# Fitting a nanobody to a surface of VirG

The site on VirG, a two-component response regulator from *Tritonibacter multivorans*, mixes leucine, methionine and phenylalanine with charged side chains. A binder has to cover the nonpolar surface without stripping water from charged groups and leaving them unpartnered.

Target sequence: MAHVLVLEDDPGLRLVFAEALRRQGDRVDAVGSCAEAIAYLRCVCPSLVVLDLKIGSELSLSVADYAALRYPQLPVLCVTGCGMFAHGELFALSPNISCVLRKPVSIQDFRSTVQHMCTTLRCAAS

Starting nanobody: QVQLQESGGGLVQPGGSLRLSCAASGSTSSIYYMGWYRQVPGKERELVATINSGGRTNFADSARGRFTISRGNAKNTVYLQMNNLKPEDTAVYYCWSFSLRNPDDPTWGQGTQVTVSS

Predicted structure:
Amino acid sequence: MAHVLVLEDDPGLRLVFAEALRRQGDRVDAVGSCAEAIAYLRCVCPSLVVLDLKIGSELSLSVADYAALRYPQLPVLCVTGCGMFAHGELFALSPNISCVLRKPVSIQDFRSTVQHMCTTLRCAAS
Amino acid sequence: QVQLQESGGGLVQPGGSLRLSCAASGSTSSIYYMGWYRQVPGKERELVATINSGGRTNFADSARGRFTISRGNAKNTVYLQMNNLKPEDTAVYYCWSFSLRNPDDPTWGQGTQVTVSS
Repeated sequence: MAHVLVLEDDPGLRLVFAEALRRQGDRVDAVGSCAEAIAYLRCVCPSLVVLDLKIGSELSLSVADYAALRYPQLPVLCVTGCGMFAHGELFALSPNISCVLRKPVSIQDFRSTVQHMCTTLRCAAS
Repeated sequence: QVQLQESGGGLVQPGGSLRLSCAASGSTSSIYYMGWYRQVPGKERELVATINSGGRTNFADSARGRFTISRGNAKNTVYLQMNNLKPEDTAVYYCWSFSLRNPDDPTWGQGTQVTVSS
């Protein structure tokens, strides 16, 4: 069982991602803005952060950078639908980004990726 | 409207060092990343190094361990120190600035040539 923070500004997709992970037994907290994600991370260290790269008109890389500053070992899965940074730049921009999924992404691929990352990185419950 | 002015390129021997400078002017408060890309003719630009608004630096694998990036005192100037240069580092180096709020409109310098040859 993993504890996952999901940042996604589209309420429908946010619910789809959160429910997909809850069905596999994960605890999921989901937020819709970069400010909410940073406020969450000030108080809580999840096992994994899922970031949609574009939140509204801006990029969520400030959240990845905050997570890296606050929790250097916290892995980040980045989900992106744009062609920006197509040559692996995300891994160089934020070292906590451990995996990138390009939209369109199937729910199966999403769940499998999260499960794999959490299997190698599970936090102890405490 | 950010303008970027690079300097410091040139010809060096293998194993040598160069320091590139990039001065930003204009609406610099919107900048989240500054850094350097490079381009070899016939290839796409590749990221070399970045520094974010809080001063955190990051590097592509090809640069890690040999290059460092830093800010000047006024924070509008960024330096790329390149050590132990190799012929494969030969490229045009472009200063780059990036705003998270305007991600489709990064700013590029004109480029400065770095040539590593005996």

Numbering is sequential along each chain and follows no antibody scheme. All structures and binding outcomes here come from calculation, and none has been measured. Each candidate is made from the best design so far, called the parent, and compared with it. Mutations are always in the binder.

## 1. Thr50→Tyr and Phe59→Met

In CDR2, Thr50 rests against target Leu93, while Phe59 grazes target Ala92. The pair is predicted to be very damaging. No reliable complex emerges; tyrosine may be too bulky beside target Leu93, but the two effects cannot be separated.

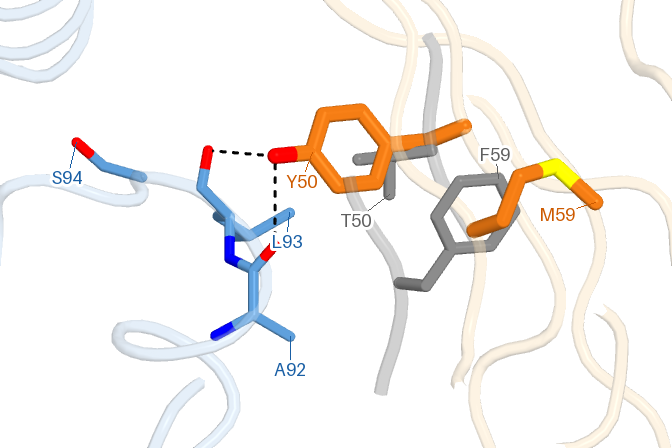
Thr50→Tyr and Phe59→Met, with old side chains gray, new ones orange, and target Ala92, Leu93 and Ser94 blue. Only one of the repeated predictions is pictured each time, with dashes for its possible hydrogen bonds; some don't hold up in repeat predictions, and the text doesn't count them.

## 2. Tyr32→Phe

Tyr32 in CDR1 lies against the target's helical Ser62 and Asp65 and hydrogen-bonds to the latter. The calculation strongly disfavors phenylalanine. The binder's placement becomes uncertain, suggesting that this particular parent depends on the hydroxyl.

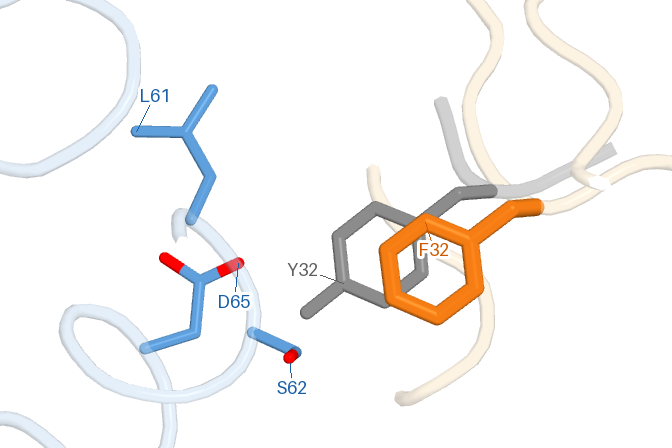
Tyr32→Phe overlaid on the parent's pose, with target Leu61, Ser62 and Asp65.

## 3. Asn58→Gly

Asn58 in CDR2 hydrogen-bonds to the backbone of target Leu93. The glycine candidate is a better predicted binder and becomes the parent.

Gly58 only brushes target Ala92, and binder Leu47 loses contact with target Leu93, but binder Tyr33 now bonds to that leucine's backbone. Removing the side chain may let the tyrosine take over as its partner.

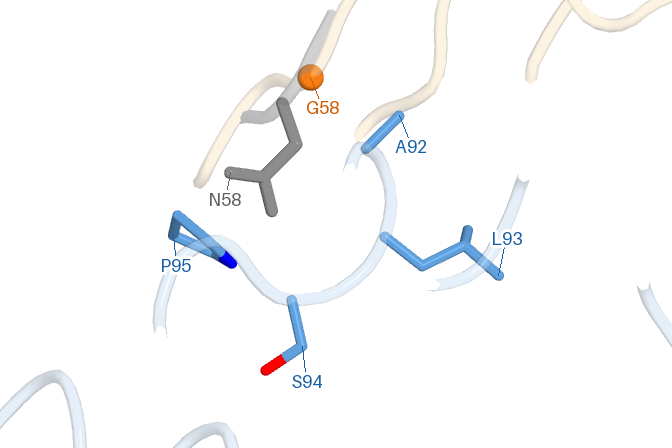
Asn58→Gly with target Ala92, Leu93, Ser94 and Pro95.

## 4. Tyr32→Phe and Asp104→Glu

Tyr32 still touches target Ser62 and bonds to target Asp65; Asp104 in CDR3 just reaches target Lys54 and Met84. This candidate is a far poorer predicted binder. It has no dependable pose, which echoes candidate 2 and casts suspicion on the missing hydroxyl, though glutamate may contribute.

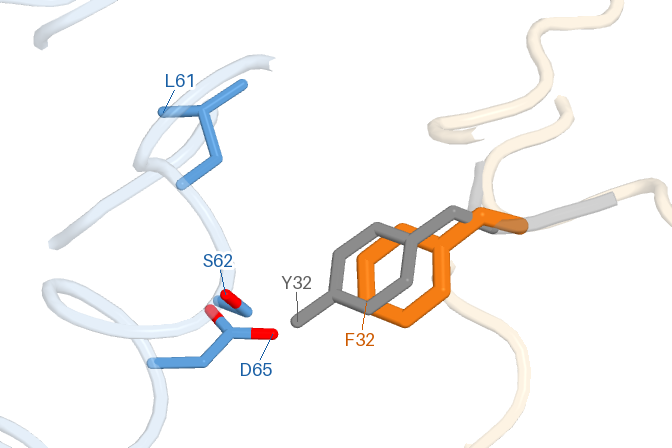
Tyr32→Phe with target Leu61, Ser62 and Asp65.

## 5. Tyr33→Trp and Asp104→Glu

Tyr33 in CDR1 sits against target Leu61 and Leu93 and bonds to the latter's backbone, while Asp104 skims target Lys54 and Met84. The combination is heavily disfavored by the calculation. No convincing complex results, perhaps because the larger indole cannot reproduce tyrosine's fit and hydrogen bond.

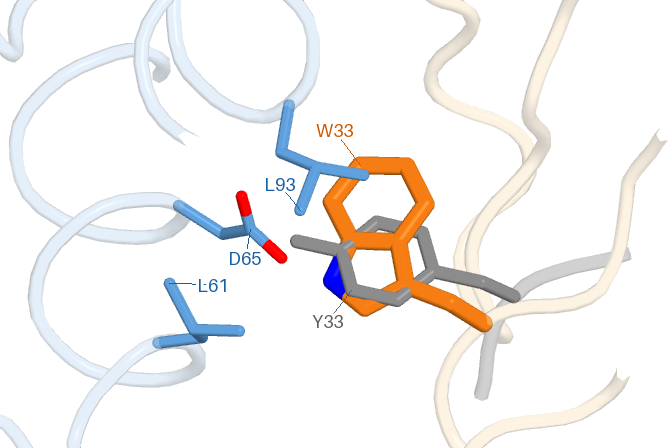
Tyr33→Trp with target Leu61, Asp65 and Leu93.

## 6. Gly58→Ala and Leu100→Ile

Gly58 lightly contacts target Ala92. Leu100 in CDR3 nestles against target Leu59, Leu61 and Ser62, and shares a main-chain hydrogen bond with that Leu59. Together the mutations are predicted to be severely damaging, and the pose is unresolved. Isoleucine's branch near the backbone could disturb the hydrogen bond, or position 58 may need glycine's flexibility.

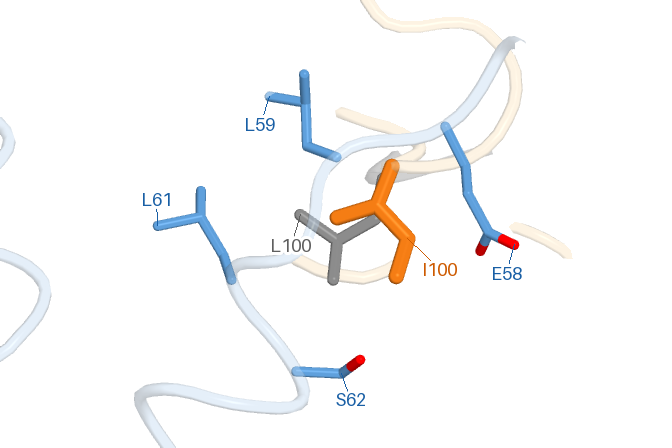
Leu100→Ile with target Glu58, Leu59, Leu61 and Ser62.

## 7. Asn52→Trp and Pro103→Asn

Asn52 in CDR2 hydrogen-bonds to target Asp65, and Pro103 in CDR3 covers target Leu59 and Met84. A much poorer predicted binder results. With no trustworthy structure to inspect, both the added bulk at 52 and the loss of a rigid nonpolar ring at 103 are plausible causes.

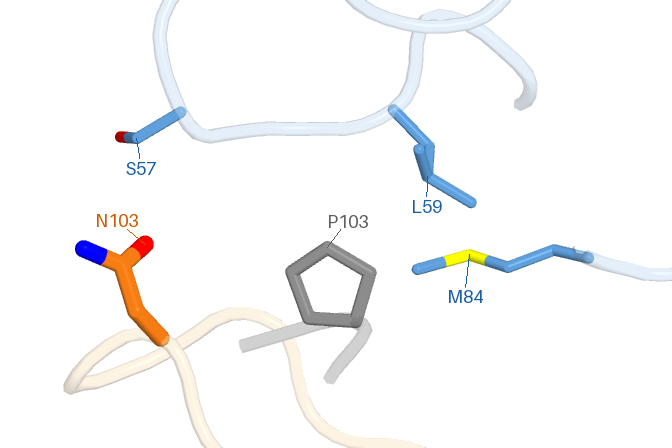
Pro103→Asn overlaid on the parent's pose, with target Ser57, Leu59 and Met84.

## 8. Gly58→Tyr and Asp104→Gln

Both original residues make only glancing contacts, Gly58 with target Ala92 and Asp104 with target Lys54 and Met84. The calculation disfavors the pair by a wide margin.

Tyr58 leans on target Ala92, and Gln104 finds no stable partner. Binder Tyr33 and Glu44 lose their hydrogen bonds to target Leu93 and His87, and binder Leu47 leaves target Glu89. The new ring may wedge this side of the interface apart.

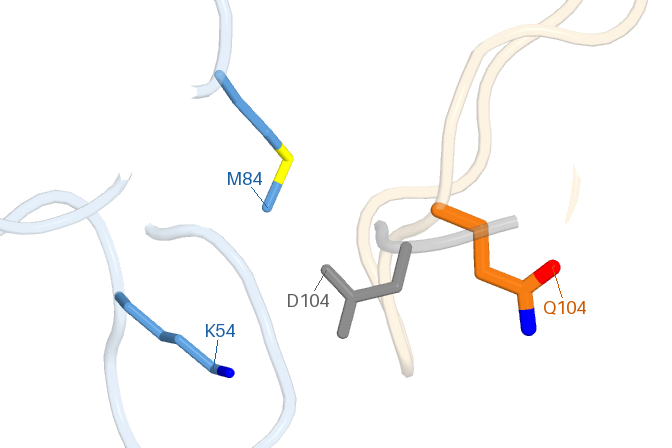
Asp104→Gln with target Lys54 and Met84.

## 9. Asn52→Lys and Asp104→Glu

Asn52 offers target Asp65 a neutral hydrogen bond, while Asp104 hardly reaches target Lys54 and Met84. Replacing both is predicted to be highly damaging.

Yet Lys52 forms a salt bridge with target Asp65 and bonds to the backbone of target Leu93, and Glu104 pairs with target Lys54. Binder Tyr32 slips off target Ser62, but the contacts do not explain so large a drop. The cost of dehydrating lysine is one possibility.

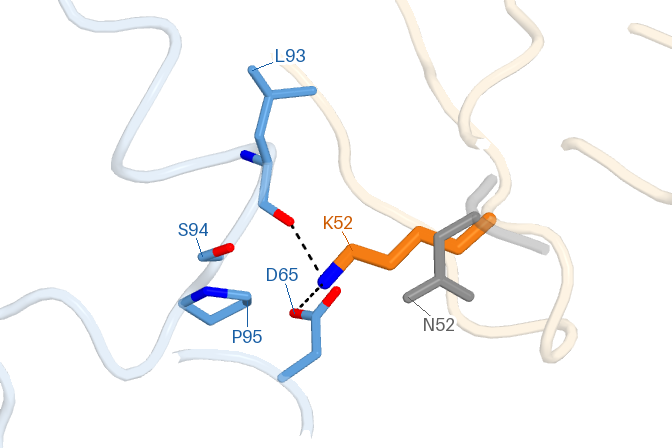
Asn52→Lys with target Asp65, Leu93, Ser94 and Pro95.

## 10. Phe98→Leu and Asp104→Glu

Phe98 in CDR3 presses on target Leu59 and Phe85; Asp104 lies at the fringe of target Lys54 and Met84. This candidate is favored by the calculation, and both mutations pass into the new parent.

Glu104 forms a salt bridge with target Lys54, plausibly through its extra methylene of reach. Leu98 only grazes the old ring's partners, and binder Leu100 loses target Leu61. The bridge may help, but neither mutation is tested alone, and Glu104 also appears in disfavored candidates.

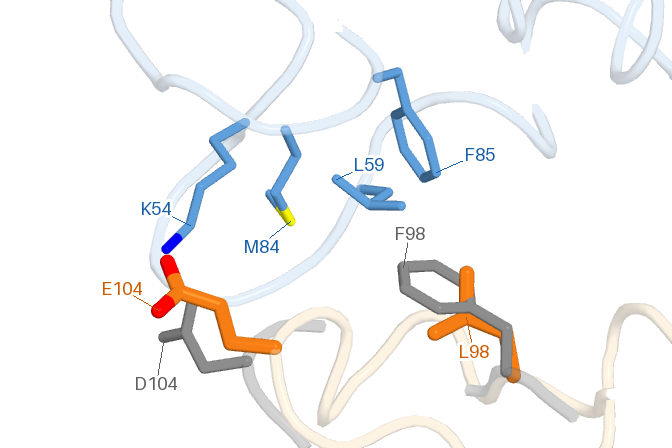
Phe98→Leu and Asp104→Glu with target Lys54, Leu59, Met84 and Phe85.

## 11. Tyr32→Met

In this parent, Tyr32 contacts target Ser62 and hydrogen-bonds to target Asp65. Methionine makes a far poorer predicted binder. It holds no lasting target contact, and binder Tyr33 loses its bond to target Leu93. A flexible chain seems unable to replace a ring that steadies this stretch of CDR1.

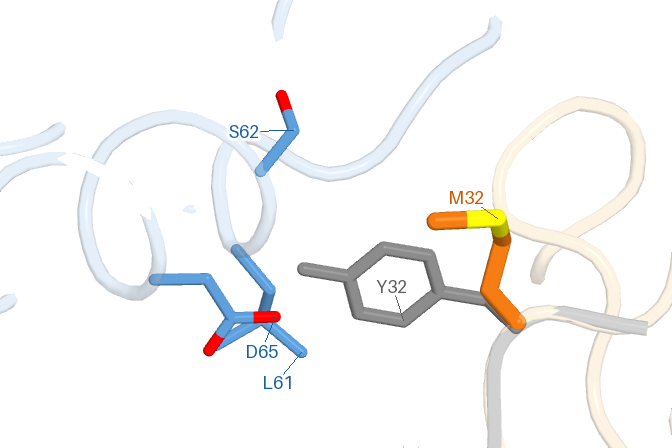
Tyr32→Met with target Leu61, Ser62 and Asp65.

## 12. Arg101→Lys

Arg101 in CDR3 forms a salt bridge with Glu58 in a target loop. Lysine is predicted to be tolerated, with essentially no change, so the parent stays. Lys101 keeps the bridge and lies along the glutamate, suggesting that either positive group serves.

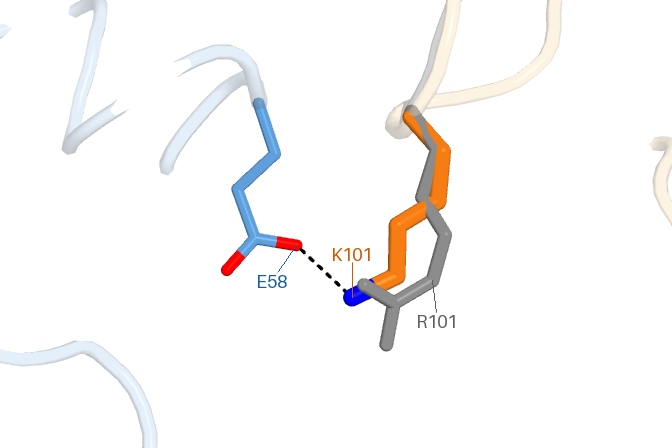
Arg101→Lys with target Glu58.

## 13. Tyr32→Phe and Arg101→Lys

Tyr32 meets target Ser62 and bonds to target Asp65, while Arg101 pairs with target Glu58. The double mutation is predicted to be advantageous and is carried forward.

Phe32 rests on both of tyrosine's partners without the hydrogen bond, Lys101 retains the bridge, and binder Leu100 regains target Leu61. Since lysine alone changes little, the gain appears to require phenylalanine, alone or with lysine. The contrast with candidates 2 and 4 suggests that the altered CDR3 makes the hydroxyl dispensable, although the contacts do not show how.

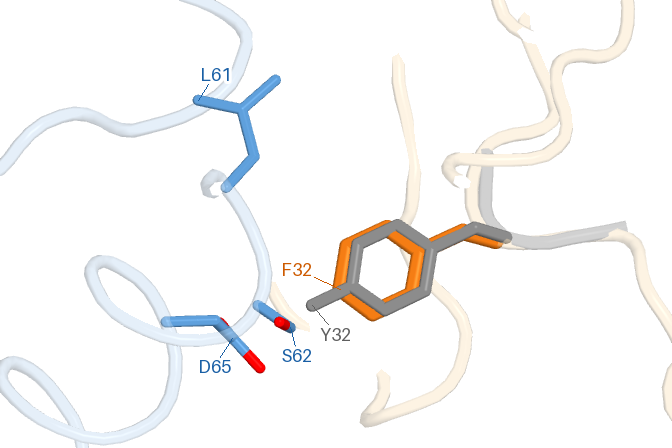
Tyr32→Phe with target Leu61, Ser62 and Asp65.

## 14. Asn52→Glu and Pro103→Tyr

Asn52 bonds to target Asp65, and Pro103 sits on target Leu59 and Met84. The candidate is sharply disfavored by the calculation and cannot be placed with confidence. Glutamate may repel the target aspartate, and tyrosine may crowd or reshape CDR3.

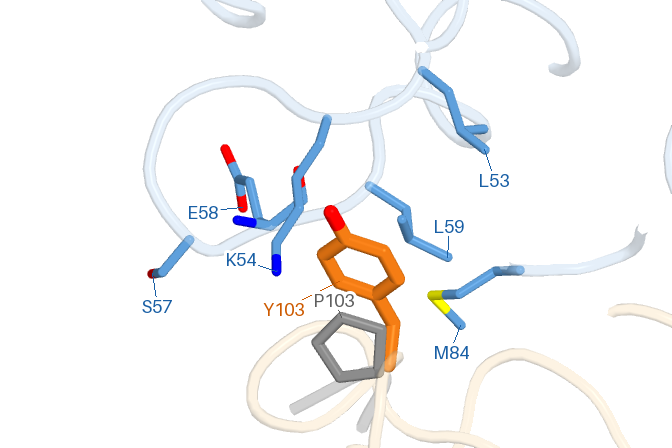
Pro103→Tyr overlaid on the parent's pose, with target Leu53, Lys54, Ser57, Glu58, Leu59 and Met84.

## 15. Phe32→Tyr and Lys101→Ile

Phe32 lies across target Ser62 and Asp65, and Lys101 bridges to target Glu58. The mutations are predicted to be strongly damaging.

Tyr32 recovers its hydrogen bond, binder Leu98 settles on target Phe85, and binder Asn102 gains a main-chain bond with target Ser57. Ile101, however, touches target Glu58 without balancing its charge. Since candidate 12 differs only by having lysine here, the lost bridge probably adds to the cost of undoing Phe32.

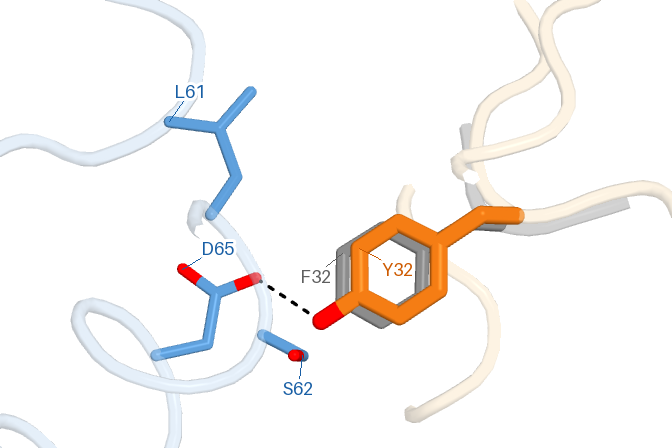
Phe32→Tyr with target Leu61, Ser62 and Asp65.

## What this target wants from a binder

Candidate 13 is the best design, a far better predicted binder than the start, with a confidently modelled interface. It carries Tyr32→Phe, Asn58→Gly, Phe98→Leu, Arg101→Lys and Asp104→Glu.

Final sequence: QVQLQESGGGLVQPGGSLRLSCAASGSTSSIFYMGWYRQVPGKERELVATINSGGRTGFADSARGRFTISRGNAKNTVYLQMNNLKPEDTAVYYCWSLSLKNPEDPTWGQGTQVTVSS

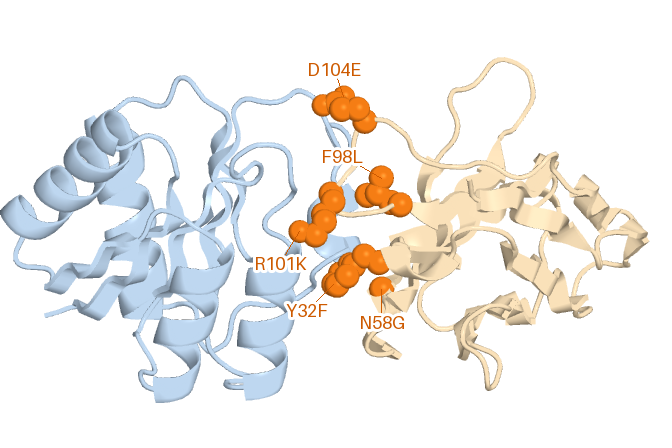
The final complex, with the target pale blue, the binder pale orange, and side chains that differ from the start as orange spheres.

The predictions favor nonpolar cover for the target's leucines. Binder Tyr33, Thr50 and Trp96 gather on target Leu93, while binder Leu100 and Pro103 cover target Leu59. Tyr33 and Leu100 also hydrogen-bond to the target backbone, and framework Glu44 and Leu47 meet target His87 and Glu89.

Around this core, the favored binder offers a positive residue at 101 to target Glu58 and neutral Asn52 to target Asp65. Its Glu104, introduced together with Leu98, reaches target Lys54. Binder position 58 does best as glycine, and position 32 as an aromatic ring whose need for a hydroxyl depends on the rest of the design.

The predictions argue against methionine at binder position 32. Less certainly, because the evidence comes from paired mutations, they discourage extra bulk at 33, 50 or 58, charge or bulk at 52, isoleucine at 100 or 101, and replacing Pro103. Extra contacts alone do not guarantee a better predicted binder.